The surface this binder covers, on the PRD domain protein from Anaerotruncus colihominis, is mostly helical. A hydrophobic patch runs into a more polar stretch of histidine, asparagine and serine, with a loop along one edge. The 79-residue minibinder lays two helices across it.

Target sequence: MTTLDRVKNVEEKMELTPELSASVEKHVPALLEDLEREGVAFDENSGIGFISHAINLVKRLESGEKVNDLGEDVLSQLEKDALNASRKVLEPIEKAYGITLDHSELALVTIHVQAAMMKMKKA

Starting binder: NKIEELLEEFLEDLEEMLKEFFLFFEILSEMYEESKKKGSDAFSEEDFRLMIKLFIEDFKYYFNYKLEKFLKKLKKKKK

A model of the two together, with the target as the first chain:
Amino acid sequence: MTTLDRVKNVEEKMELTPELSASVEKHVPALLEDLEREGVAFDENSGIGFISHAINLVKRLESGEKVNDLGEDVLSQLEKDALNASRKVLEPIEKAYGITLDHSELALVTIHVQAAMMKMKKA
Amino acid sequence: NKIEELLEEFLEDLEEMLKEFFLFFEILSEMYEESKKKGSDAFSEEDFRLMIKLFIEDFKYYFNYKLEKFLKKLKKKKK
């Protein structure tokens, strides 16, 4: 099963417009593939969770909706490896939309990455 | 007993889903407790509540995904 197939399976349940689906299929498989290159793998369940979150992130980027911005200090409490991987893989989507994700969005992605890393250590 | 097997699979999926979201909740709780311990407002109670709300949104999509998978399997057993 390809990374794109995993993303398509999740987006089928979310009833996205064709325009949003195109953006999702452009960005979300790339996020997963870039995370794999950084050594972060999601199992079936954590992958569904991350893909669902990433689709909502693209949806917010398309609509201009923002989550409340957390202070920069919140990032210091996240695991460094997870935060570094997250910053790196989010750069292409930031460039595509011409924005810098706020601390809240970075923190949300990082928590998913951190949880995946913790599950990999227990496996 | 195919229907019982499908229900058991769905309940196992639900259990795994809940374990995943409790892991996220645990991470958030540690961040909040660490902020309180240092006397810092870097991660306030309001921030904690916001992050929980956002994970609930993710959980809704995750749950719907697993539910639709289960319902499709039930439809296949009818014909």

Every structure and every effect on binding here is computed, not measured.

At the start, L23, F24 and I27 on binder helix 1 cover the patch around target I111, A115 and M118. Helix 2 runs from the target loop at V67 to L70, past H53 and H112, to K13. Each mutant is built on the current lead and compared with it.

## Mutant 1: E34K

E34K, on helix 1, leaves predicted affinity essentially unchanged and is not kept. Glutamate and lysine both only graze target Q77, which probably explains the indifference to charge.

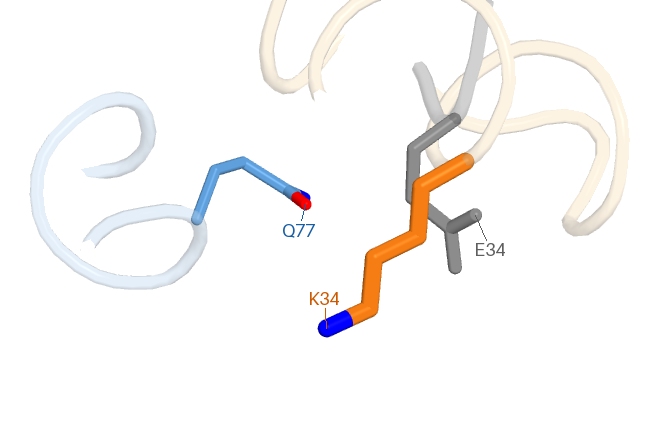
E34K beside target Q77, with the old side chain gray, the new one orange and the target in blue. In every panel, a dashed line is a polar contact in that particular model; some don't hold up in repeat predictions, and the text doesn't count them.

## Mutant 2: E20R

E20R is predicted to bind worse. The helix 1 glutamate rests against target S46 and forms a salt bridge with K119. Arginine would bring like charges together, a plausible cause, although the mutant cannot be placed reliably on the target.

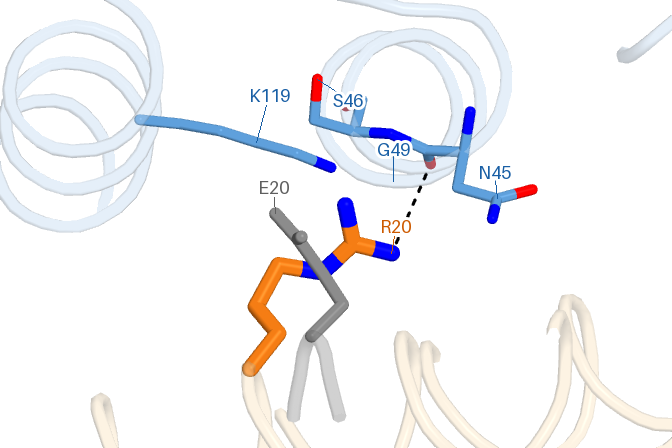
E20R with target N45, S46, G49 and K119.

## Mutant 3: I27A

With I27A, predicted affinity decreases. The isoleucine sits against target I111, A115 and M118, and alanine is probably too short to cover that hydrophobic surface. The mutant's pose is too uncertain to confirm this.

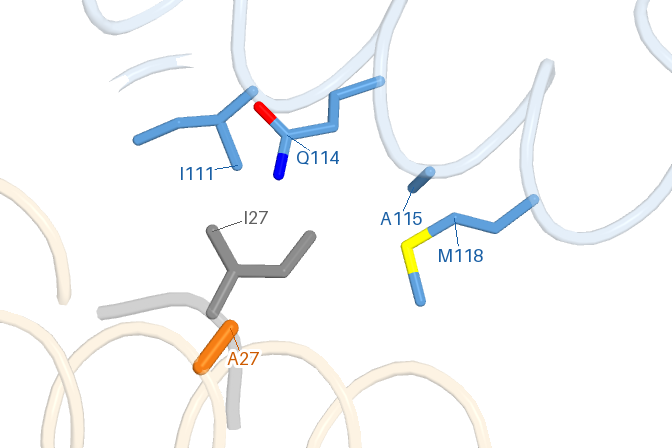
I27A laid onto the earlier design's pose, with target I111, Q114, A115 and M118.

## Mutant 4: L54Y

L54Y, on helix 2, is predicted to bind far better and becomes the current lead. Tyrosine keeps leucine's contacts with target V67 and L108 and adds hydrogen bonds to N68, including its backbone. Nearby, binder K53 now bonds to target N68, and binder D47 to the backbone of target G71. A ring tipped with a hydroxyl seems well suited to this boundary between hydrophobic surface and polar loop.

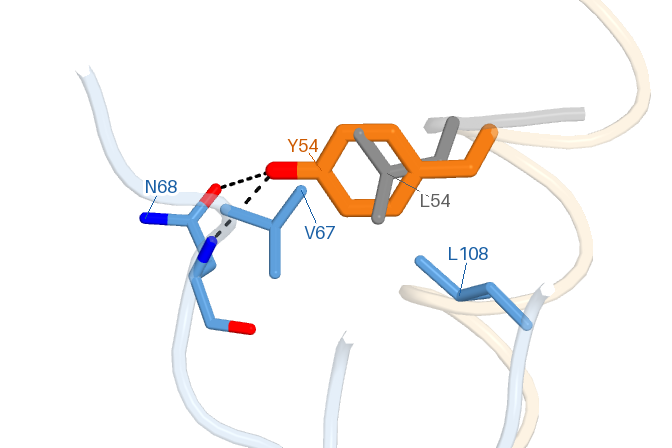
L54Y with target V67, N68 and L108.

## Mutant 5: D47W and Y54I

Together, D47W and Y54I give much lower predicted affinity. Tryptophan trades the bond to target G71 for contact with L70 and a bond to its backbone. Isoleucine keeps target L108 but loses V67 and N68. Losing tyrosine's hold on the loop is a likely cause, though neither swap is isolated.

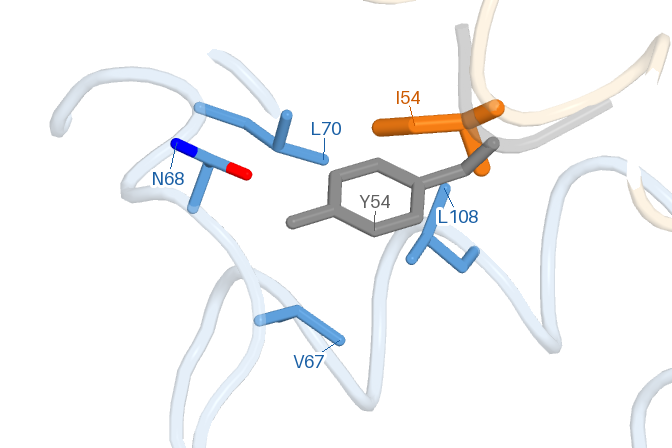
Y54I with target V67, N68, L70 and L108.

## Mutant 6: D47H

D47H is predicted to be advantageous and is carried forward. Where aspartate bonds to the backbone of target G71, histidine bonds to that of L70 and also lies against the residue. That closer fit to the loop may help, as may shifts further along helix 2: the backbone of binder D58 bonds to target S52, and binder F59 meets target G49.

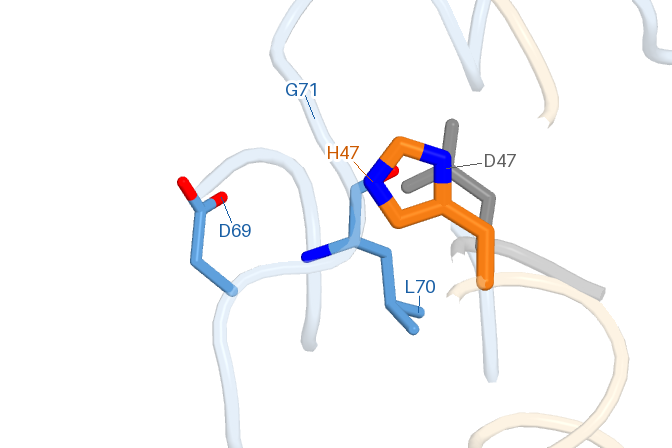
D47H with target D69, L70 and G71.

## Mutant 7: L50K

For L50K, on helix 2, predicted affinity is lower, so leucine stays. Lysine retains the contacts with target N68 and L70 and even adds a hydrogen bond to the D69 backbone. Its charge or length may be awkward here, and binder L28 loses target I111, but the local contacts offer no clear explanation.

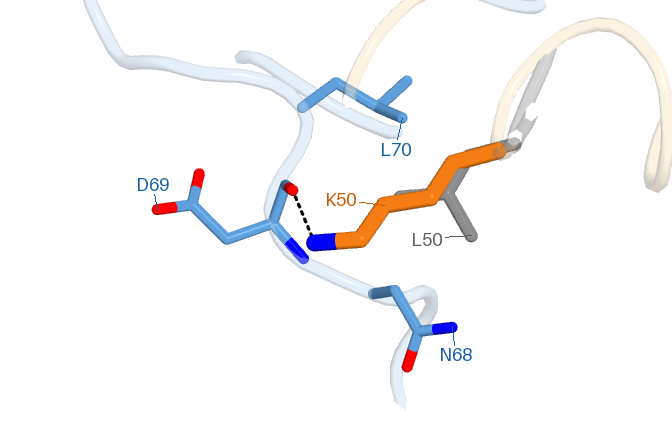
L50K with target N68, D69 and L70.

## Mutant 8: E16S and Y61F

The pair E16S and Y61F is predicted to be severely damaging. On helix 1, serine bonds to target N45, which glutamate hardly reaches. On helix 2, the ring at 61 goes from touching target K13 to lying among V10, K13, M14, I48 and S52. Meanwhile binder D58 and F59 lose target S52 and G49, respectively. Those losses might outweigh the gains, but neither swap can be singled out.

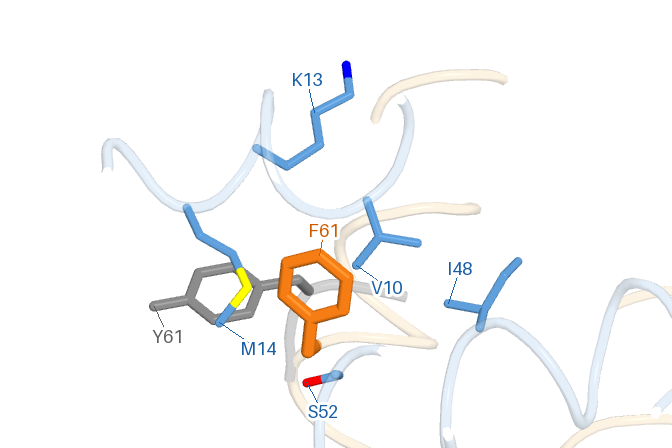
Y61F with target V10, K13, M14, I48 and S52.

## Mutant 9: F55M

F55M is predicted to bind much worse. Both side chains touch target I111, but further along helix 2, contacts with target S52, G49 and K13 slip. The rigid ring may seat the helix in a way that flexible methionine cannot.

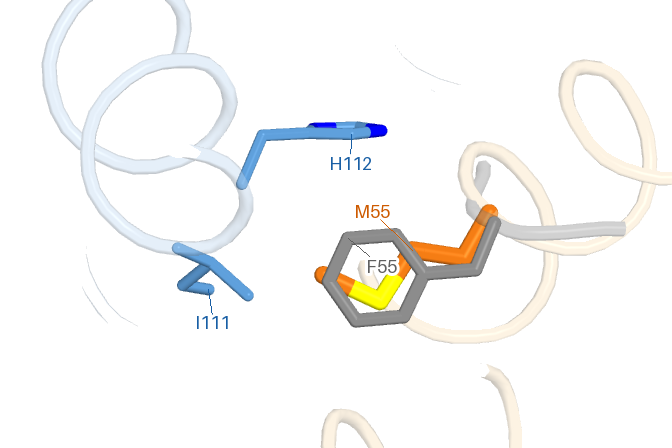
F55M with target I111 and H112.

## Mutant 10: E16D

E16D is predicted to be tolerated, and the current lead stands. Either acid only skims target N45, so shortening the side chain apparently has little to disturb.

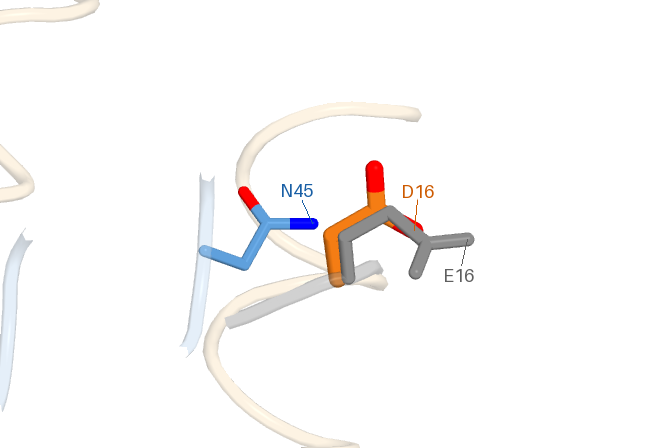
E16D beside target N45.

## Mutant 11: M51A and Y62M

With M51A and Y62M, both on helix 2, predicted affinity increases, and both join the current lead. Alanine keeps target L70 but gives up L108 and I111, while binder F55 gains target L108 and H112. Methionine at 62 stays against target N45 and I48 without tyrosine's hydrogen bond to N45, and binder M17 now reaches that asparagine. Smaller side chains may let their neighbours settle closer, but the credit belongs to the pair.

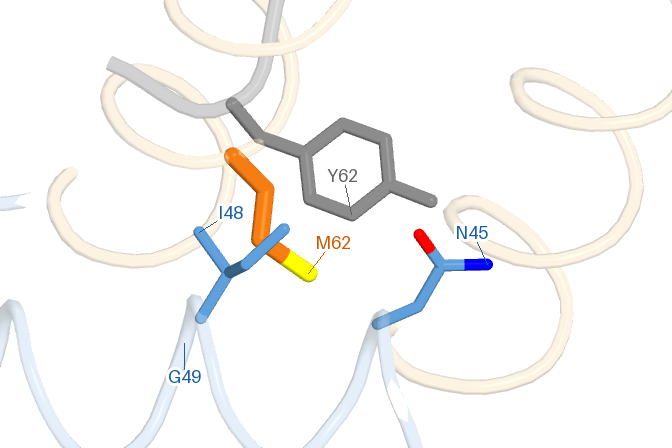
Y62M with target N45, I48 and G49.

## Mutant 12: E34K

On this newer background, E34K again makes no real difference to predicted affinity and is left out. Either residue remains at the fringe of target Q77, and a new contact between binder M31 and target I111 brings no evident benefit.

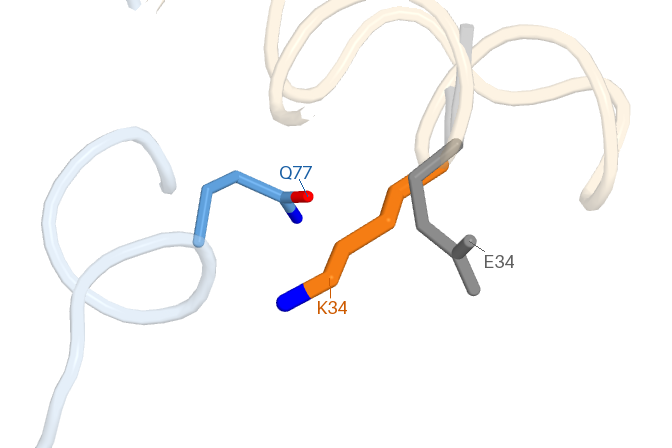
E34K beside target Q77.

## Mutant 13: E16N and L50I

E16N with L50I is predicted to bind about as well as the current lead, which stays. Position 16 still scarcely meets target N45. Isoleucine adds target L70 to leucine's contact with N68, while binder Y54 loses a hydrogen bond to N68, so small effects may cancel.

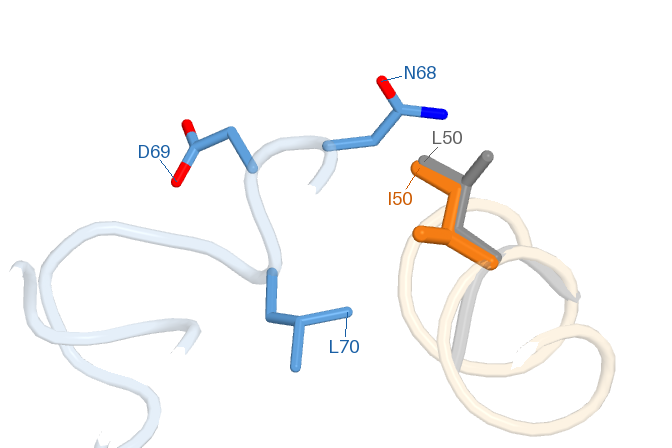
L50I with target N68, D69 and L70.

## Mutant 14: L50N and E68D

L50N and E68D together leave predicted affinity level, and neither is kept. Asparagine stays against target N68 and bonds to the D69 backbone, as binder Y54 again loses a bond to N68. Aspartate at 68 preserves the salt bridge to target K13. Position 50 thus seems able to take a neutral polar residue.

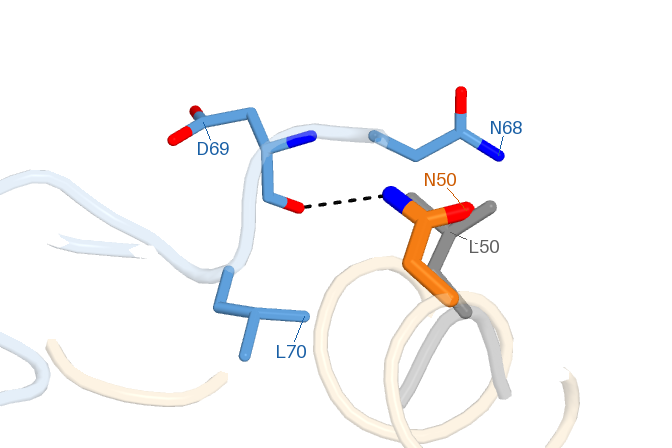
L50N with target N68, D69 and L70.

## Mutant 15: A42S

A42S, in the binder's connecting loop, is predicted to be damaging. Alanine brushes target L70, G71, D73, V74 and Q77, whereas serine hydrogen bonds to Q77. Elsewhere, binder M17, A51 and Y65 lose target N45, L70 and V10, respectively, perhaps reflecting a shift of the whole binder.

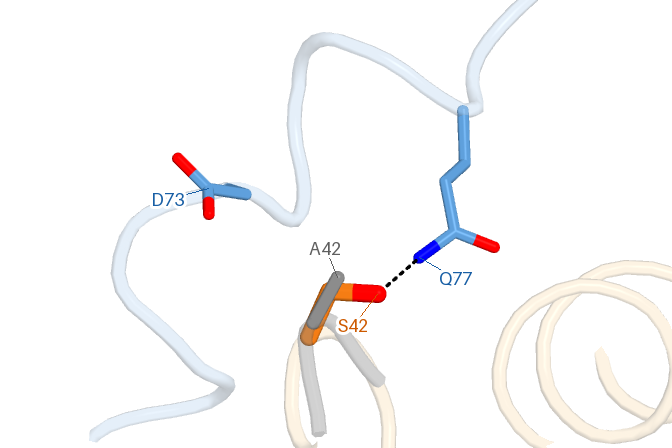
A42S with target D73 and Q77.

## Mutant 16: Y61F

Y61F alone is predicted to be tolerated but is not adopted. Phenylalanine adds target V10, K13 and I48 to tyrosine's M14 and S52, while binder D58 loses contacts with target H53 and H112. This points to E16S, or the combination, as the trouble in mutant 8, though the background has since changed.

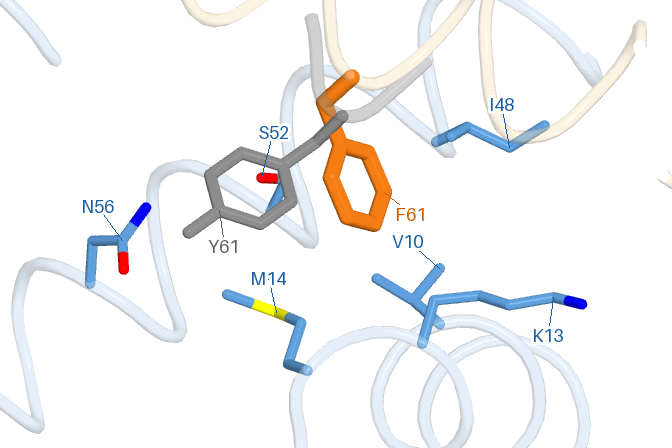
Y61F with target V10, K13, M14, I48, S52 and N56.

## Mutant 17: F10Y

F10Y, on helix 1, has lower predicted affinity and is dropped. Neither ring makes a lasting contact with the target, so the effect is presumably indirect, perhaps through the binder's own packing. The same contacts disappear as with A42S.

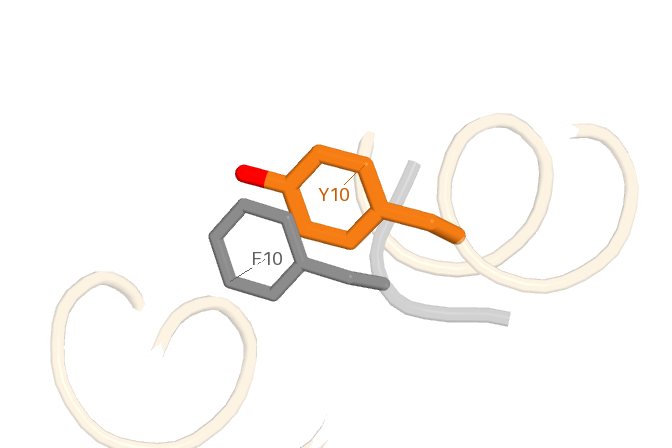
F10Y, with no target residue close enough to draw.

## What the target wants

The best design is mutant 11, which carries D47H, M51A, L54Y and Y62M. It is predicted to bind far better than the start, with a confidently modelled interface.

Final binder: NKIEELLEEFLEDLEEMLKEFFLFFEILSEMYEESKKKGSDAFSEEHFRLAIKYFIEDFKYMFNYKLEKFLKKLKKKKK

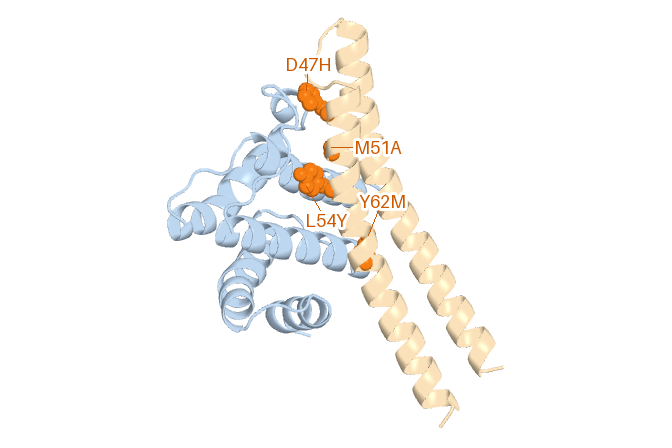
The final complex, with the target pale blue, the binder pale orange and the side chains that differ from the start as orange spheres.

On binder helix 1, the predictions favor substantial hydrophobic side chains, as in L23, F24 and I27, over target I111, A115 and M118, and an acid at 20 facing target K119. On helix 2, they favor tyrosine at 54 and histidine at 47, each combining packing with polar groups at the target loop, and phenylalanine at 55 against target I111. Alanine at 51 and methionine at 62 are favored as a pair. Binder D58, at target H53 and H112, and Y65, near target V10 and I48, also carry the modelled interface, though neither is varied.

The predictions argue against arginine at binder position 20, alanine at 27, lysine at 50, methionine at 55 and added hydroxyls at 10 or 42, while reversing the charge at 34 changes little. An extra hydrogen bond is no guarantee of higher predicted affinity when contacts elsewhere give way.